A binder at this site had to satisfy both oil and charge: an exposed strand edge, studded with basic side chains, lay beside a stretch of hydrophobic helix and loop. The target was a DUF4477 domain-containing protein from Acinetobacter, and the starting design was a 92-residue minibinder. All structures and binding effects described here were computed, not measured.

Target sequence: MTFSKKDVTRAGEALINDSLLDDHQLLERTMQILTYWRDSHIQPLNEAHNLLNRFIYRIDKKAFTAKRLKRFESIKKKLKRFDGMQLKNMQDIGGEVVPLV

Starting binder: QSEADLRALALAYRSMSPDERAEFYARNLPAFNADDDEVEITRAGHSFRLEPGMRLGVRPVDPNDPNRLIIEIIDADGRVIERQIIDLSKLQ

A model of the two together, with the target as the first chain:
């Protein structure tokens, strides 16, 4: 099931609305859209991670790489903390890091 | 992040001196902690996930030697469960 960017924006707004838990259908839809949006970052993140590992391994076999995916509660906290932030524009849901350790 | 961007990063990393790699690390491996993110670490084909409460700690062996770093995986109780020393001057 896929959702539009407008759906994602509305889900982000619903997620931080204090009355969300009183509306079971809205809560269910909101969690579906949030799960969809977060999960849409998993496959691109895994592809980037694998490619980075292949390149770094040829240069330095002991270098670490890290990938990260922001937890649901952290997404909610960030949306609450930053007035006007929209879920579809949150750029740090997933990321790659090369720890030069 | 596109495939082209990651390829360029890997090539740039290959060309870095040990000091440049240390500076890149300082800019790009900030405080990782598992409470805010699902974090997976990969080294030489081995991967593991940090559990909630765990973190990745990085510090110099000696403040006057920026090329030798201690890498620690720290559990929720503050115990070091994995430690290694990396000598950045030996990286290619």
């Amino acid at each position: 099931m896929t959702f539009s960017k407008k759906d994602v924006t509305r889900a982000g707004e619903a997620l931080i609305n204090d009355s969300l838990l009183d509306d079971h259908q809205l809560l269910e839809r909101t969690m579906q859209i949030l799960t969809y949006w977060r999960d849409s970052h998993i496959q691109p993140l895994n592809e980037a991670h694998n490619l980075l590992n292949r390149f770094i391994y040829r240069i330095d076999k002991k270098a670490f790489t890290a990938k990260r995916l922001k937890r649901f509660e952290s997404i909610k906290k960030k949306l609450k903390r930053f007035d006007g932030m929209q879920l579809k524009n949150m750029q740090d849901i997933g990321g790659e890091v090369v720890p030069l350790v | 992040q596109s495939e082209a961007d990651l390829r360029a990063l890997a090539l740039a990393y290959r060309s870095m001196s040990p000091d440049e790699r240390a500076e890149f690390y300082a800019r790009n491996l900030p405080a990782f902690n598992a409470d805010d993110d699902e974090v997976e670490i990969t080294r030489a084909g081995h991967s593991f996930r940090l559990e909630p409460g765990m973190r990745l700690g990085v510090r110099p062996v000696d403040p006057n030697d920026p090329n030798r770093l201690i890498i620690e995986i720290i559990d929720a109780d503050g115990r070091v469960i994995e430690r290694q020393i990396i000598d950045l001057s030996k990286l290619q």

In the starting model, binder strand 2 paired its backbone with target T65, K67 and L69, and its acidic side chains met target R38, K67 and R68. Binder helix 1 lay along the target helix bearing L51, F55 and I59, while the binder's sheet covered target F64. Each mutant was built on the working design, the best one found up to that point.

## Mutant 1: position 6

The L6->W mutant roughly matched the starting design in predicted affinity and was not kept. On helix 1, leucine had rested on target A48, whereas tryptophan reached target L51. The pose shifted, and binder Y13 left target I56, I59 and D60 while new contacts formed elsewhere, apparently an even trade.

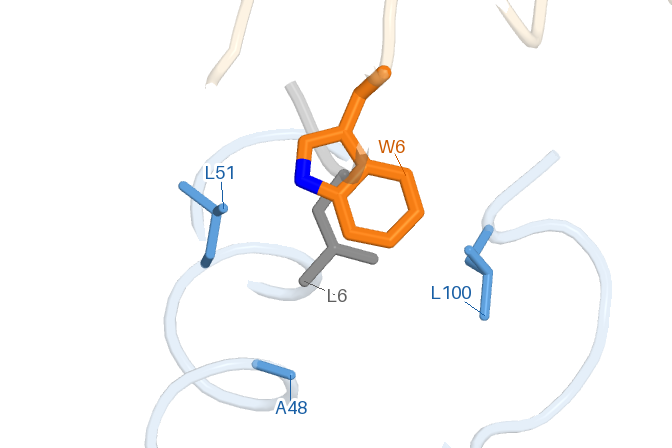
L6->W near target A48, L51 and L100, with the old side chain gray, the new one orange and target residues blue. Throughout, dashed lines are the polar contacts of just the one model drawn; the text goes by what most predictions agree on, which may be fewer bonds.

## Mutant 2: position 71

I71->H was predicted to make a far tighter binder, and this became the working design. The isoleucine on strand 5 had only grazed target F64, but histidine settled against it, perhaps because a flat ring suited that aromatic surface. The binder also moved, pairing its E3 with target R58 and bringing its L6 onto target F55, so the gain may not have been purely local.

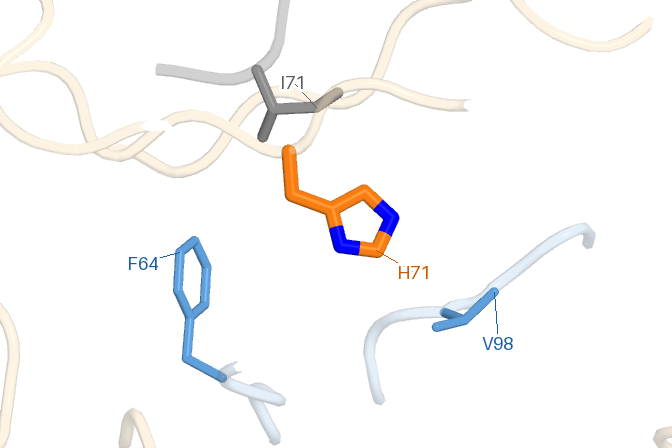
I71->H near target F64 and V98, with the old binder laid onto the new pose.

## Mutant 3: position 37

D37->E brought a computed loss in affinity and was dropped. The longer acid on strand 2 kept the salt bridge to target R68 and added another to target K70, but gave up a backbone hydrogen bond to target R71. An exposed ion pair often buys little, and aspartate's shorter reach may have fitted better.

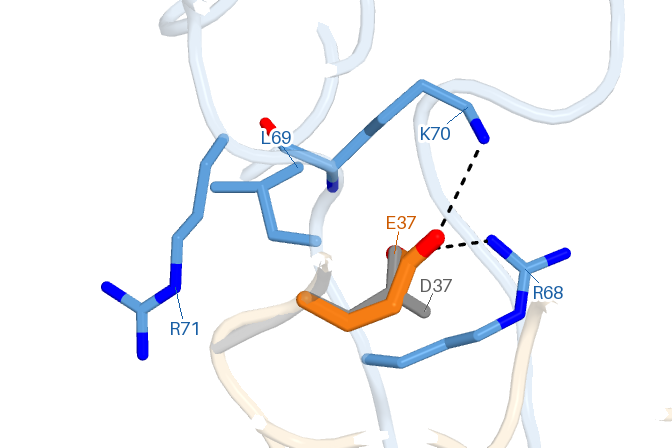
D37->E beside target R68, L69, K70 and R71.

## Mutant 4: positions 9, 58 and 86

With L9->M/V58->L/I86->P in place, predicted binding fell, and the working design stood. Methionine on helix 1 exchanged target L100 and V101 for V98, position 58 on strand 4 lost its faint touch on target V97, and position 86 on strand 6 left target I59. The pose shifted too. Proline suits strands poorly, making it a suspect, though it was never tested alone.

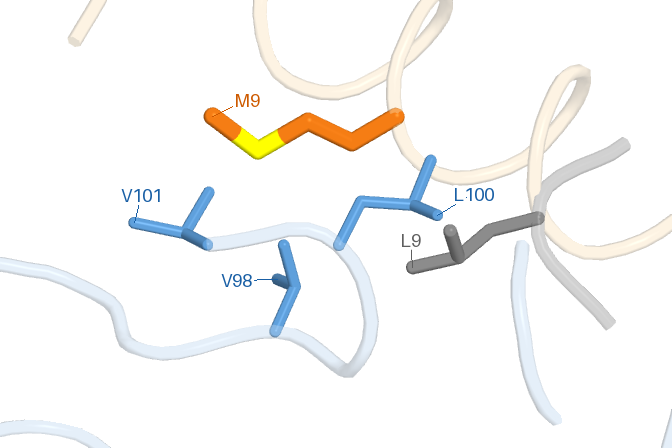
L9->M near target V98, L100 and V101, with the old binder laid onto the new pose.

## Mutant 5: positions 3, 69 and 72

Adding E3->P/L69->K/E72->R was expected to weaken binding, so none was kept. In a shifted pose, position 3 on helix 1 traded its salt bridge with target R58 for contact with target L51. On strand 5, positions 69 and 72 lost their marginal contacts with target L100 and F64, respectively. The missing ion pair or the new charges near hydrophobic surface could have been responsible.

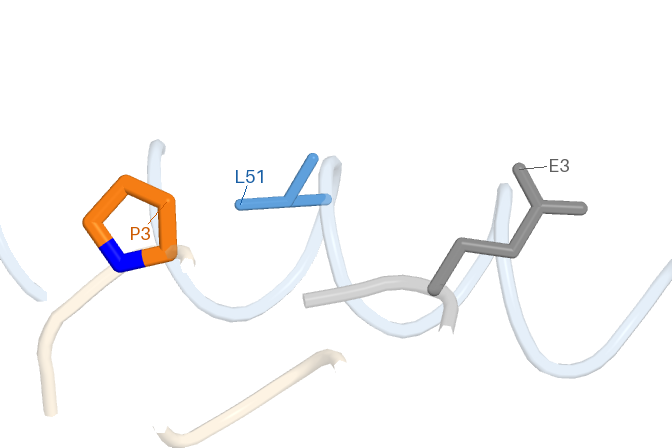
E3->P beside target L51, with the old binder laid onto the new pose.

## Mutant 6: position 69

The L69->I mutant showed increased predicted affinity and became the working design. Leucine on strand 5 had merely brushed target L100, while isoleucine sat against target P99. No other contacts changed, which suggested that moving the side chain's branch point improved the hydrophobic fit.

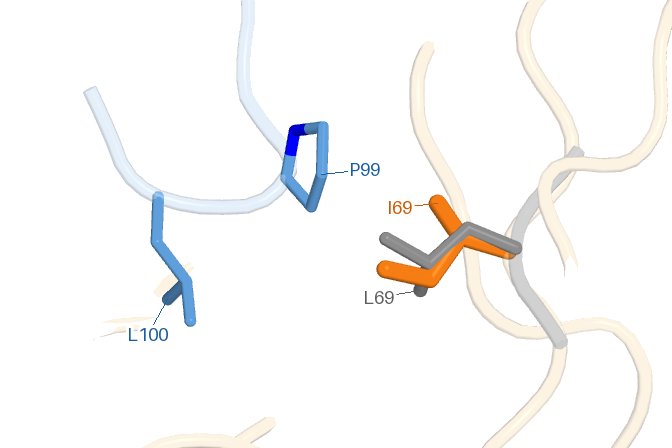
Binder L69->I beside target P99 and L100.

## Mutant 7: positions 9, 71 and 84

L9->A/H71->T/Q84->H left the modelled binding neither clearly tighter nor looser, and was set aside. Alanine on helix 1 drew back from target L100, as did threonine on strand 5 from target F64. Histidine on strand 6 lost glutamine's hydrogen bond to the target F64 backbone but made one to target D60. Gains may have offset losses, though the separate effects remained unknown.

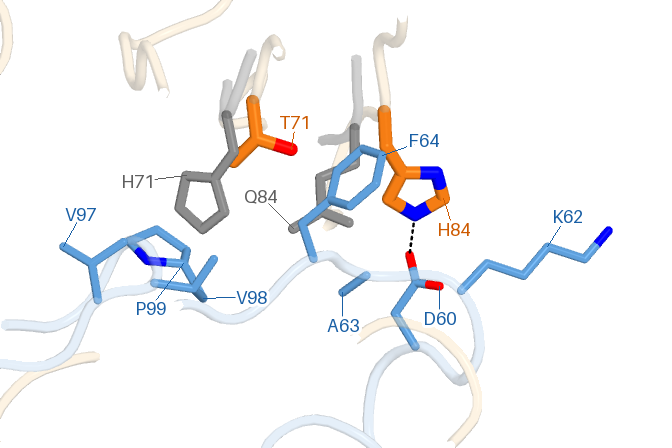
Q84->H and H71->T near target D60, K62, A63, F64 and V97 to P99.

## Mutant 8: positions 25, 42 and 91

Y25->W/T42->Y/L91->V gave a computed gain in affinity, and all three were carried forward. Tyrosine on strand 2 preserved the backbone pairing with target T65, while its ring lay against target H49 and K67 and it gained a hydrogen bond to that lysine. Valine in the terminal loop met target I59 as well as F55, and tryptophan on helix 2 just reached target P99. The tyrosine offered the most obvious explanation, but no mutant isolated it.

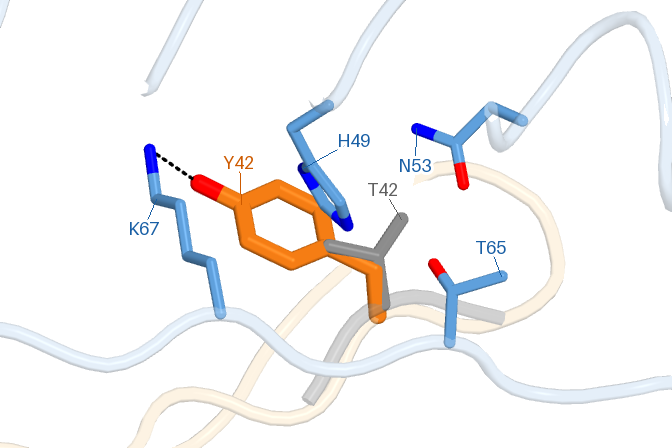
T42->Y among target H49, N53, T65 and K67.

## Mutant 9: positions 34, 40 and 56

With A34->D/E40->D/L56->F in place, modelled binding declined, and the changes were discarded. The aspartates, in a loop and on strand 2, formed salt bridges with target K70 and K67, and phenylalanine on strand 4 extended its contacts to target T65 and A66. However, the backbone hydrogen bonds around target R71 were lost or rearranged, which may have outweighed these additions.

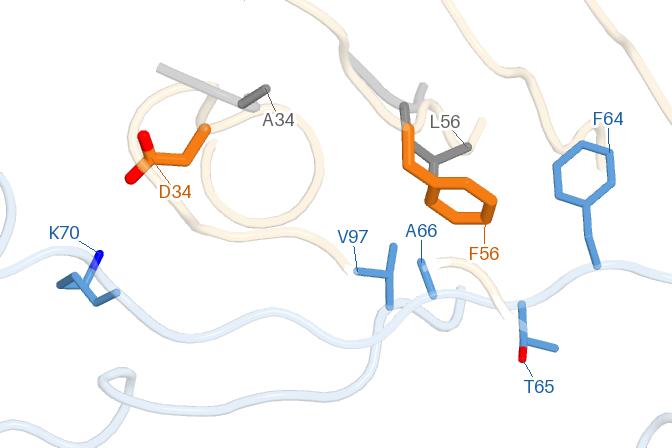
L56->F and A34->D near target F64, T65, A66, K70 and V97.

## Mutant 10: position 86

Adding I86->F was predicted to make binding weaker, so isoleucine stayed. On strand 6 it had lightly touched target I56, I59 and A63, whereas phenylalanine pressed against these and target D60 and P99. The ring may have been too bulky for the space, or have shielded the acid from water.

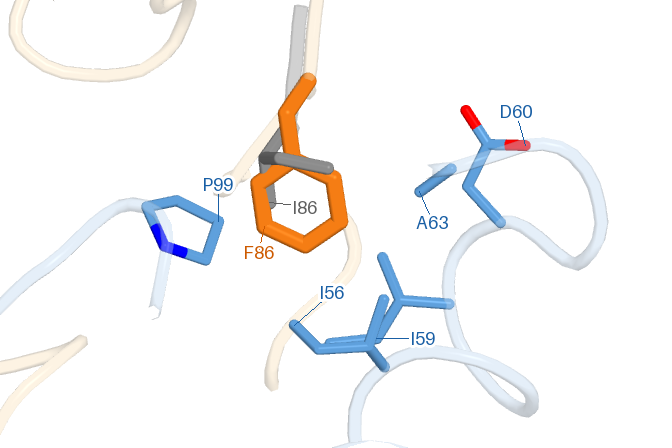
I86->F among target I56, I59, D60, A63 and P99.

## Mutant 11: position 7

The R7->F mutant about equalled the working design in computed affinity and was not adopted. Phenylalanine on helix 1 made firm contact with target F55, which arginine had only skimmed. Binder L6 meanwhile left target L52, and binder D37 lost its hydrogen bond to target R71, possibly cancelling the benefit.

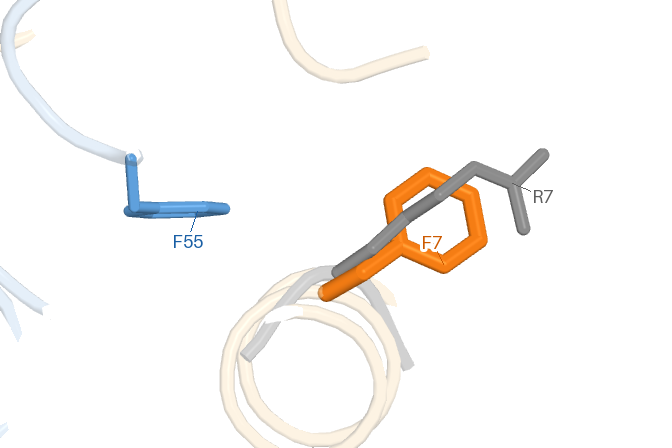
R7->F beside target F55.

## Mutant 12: position 1

Q1->M made a looser binder in the prediction and was rejected. Both side chains, at the binder's N terminus, scarcely reached target L51, and binder I86 even gained contact with target I59. The contacts did not explain this loss.

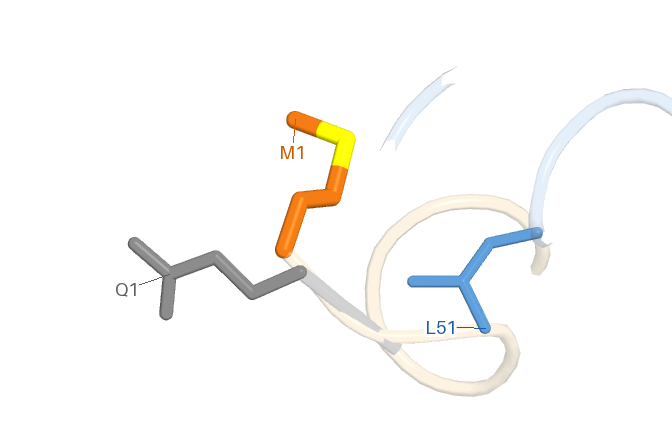
Q1->M near target L51.

## Mutant 13: position 82

E82->L produced essentially no change in predicted affinity, and glutamate stayed. Leucine on strand 6 turned a glancing contact with target F64 into a full one. Perhaps the binder already covered that ring well enough that more hydrophobic surface added little.

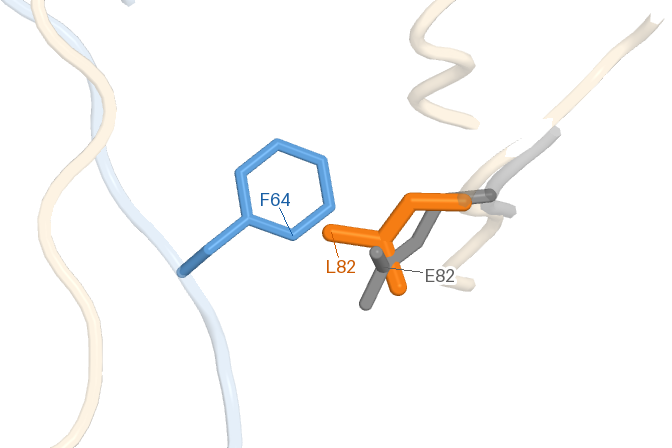
E82->L beside target F64.

## Mutant 14: positions 37, 41 and 43

With D37->Y/I41->V/R43->N on strand 2, computed binding fell, and the working design was retained. Tyrosine hydrogen-bonded to target R68, K70 and D92, but sacrificed the R68 salt bridge and the backbone bond to target R71. Valine and asparagine still touched target F64, while binder L9 and Y13 came off target L100. The result was consistent with a preference for aspartate at 37, without proving it.

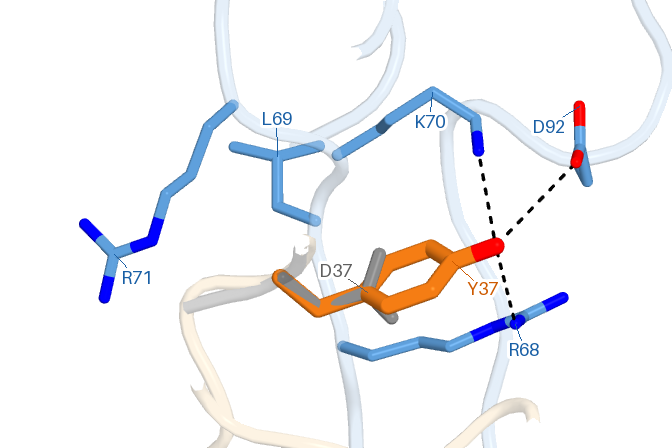
D37->Y among target R68, L69, K70, R71 and D92.

## Mutant 15: position 84

Introducing Q84->N was expected to weaken binding, and it was not kept. The shorter amide on strand 6 still lay against target A63 and F64, but no longer hydrogen-bonded to the F64 backbone. Glutamine's extra methylene probably supplied the necessary reach.

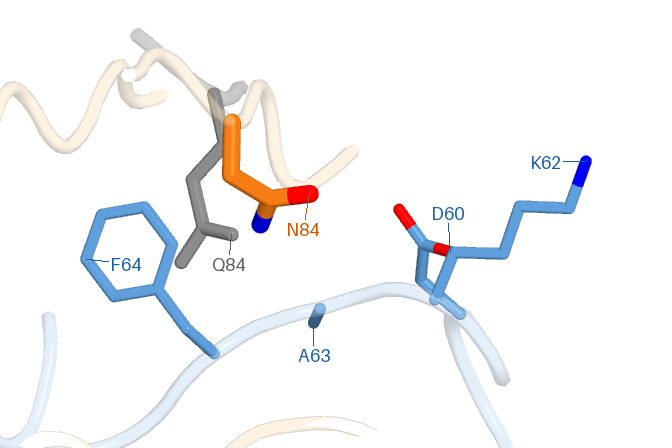
Q84->N near target D60, K62, A63 and F64.

## Mutant 16: positions 1, 44 and 86

The Q1->M/A44->G/I86->F mutant had decreased predicted affinity and was dropped. Loop position 44 made no lasting target contact in either form, methionine remained peripheral, and phenylalanine again met target I56, I59 and D60. The changes at 1 and 86 had each been unfavorable alone, so this said little about glycine.

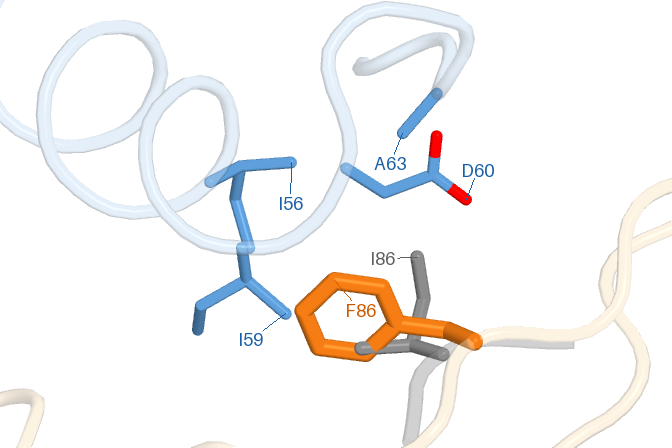
I86->F near target I56, I59, D60 and A63.

## Mutant 17: position 84

Q84->D was predicted to make a far looser binder, and glutamine stayed. Like asparagine, aspartate lost the hydrogen bond to the target F64 backbone, but it also put a negative charge near target D60. Since the two replacements are nearly the same size, repulsion plausibly explained the larger penalty.

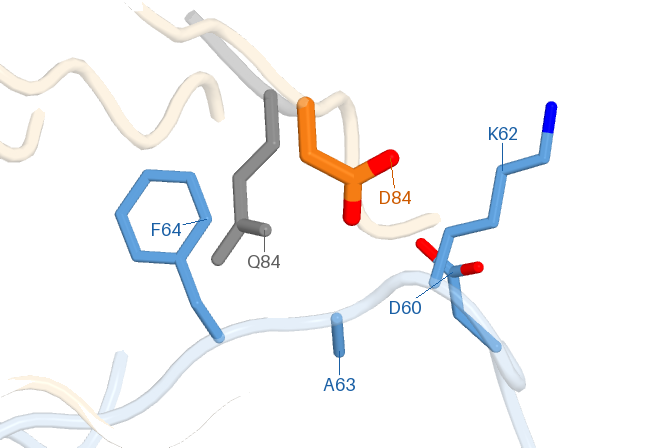
Q84->D near target D60, K62, A63 and F64.

## What the target favored

The best design was mutant 8, which carried Y25->W/T42->Y/L69->I/I71->H/L91->V relative to the start. It was predicted to bind far better, with a confidently modelled interface.

Final binder: QSEADLRALALAYRSMSPDERAEFWARNLPAFNADDDEVEIYRAGHSFRLEPGMRLGVRPVDPNDPNRIIHEIIDADGRVIERQIIDLSKVQ

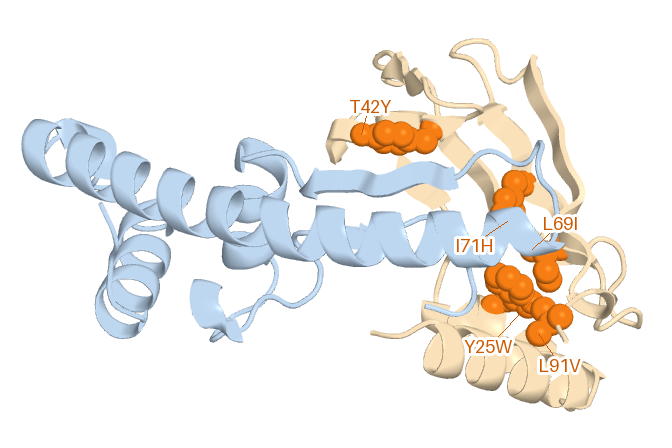
The final complex, with the target pale blue, the binder pale orange and side chains that differ from the start as orange spheres.

The predictions favored a binder whose strand 2 paired with the target strand through positions 38, 40 and 42, with the preceding loop hydrogen-bonded to target R71. Acids at binder 37 and 38 complemented target R68 and R38, and aspartate was preferred at 37. Tyrosine at 42 belonged to a favorable set with tryptophan at 25 and valine at 91.

On the hydrophobic side, the models favored fit over bulk. Binder L6, L9, Y13, F24 and F32 covered the surface around target F55, V97 and L100. Histidine at binder 71, against target F64, gave the largest predicted gain, although threonine was tolerated alongside other changes, and isoleucine surpassed leucine at binder 69. Binder 84 was best served by a neutral polar side chain long enough to hydrogen-bond to the target's F64 loop. The predictions argued against an acid beside target D60, a large ring at binder 86, and new salt bridges bought at the expense of backbone hydrogen bonds.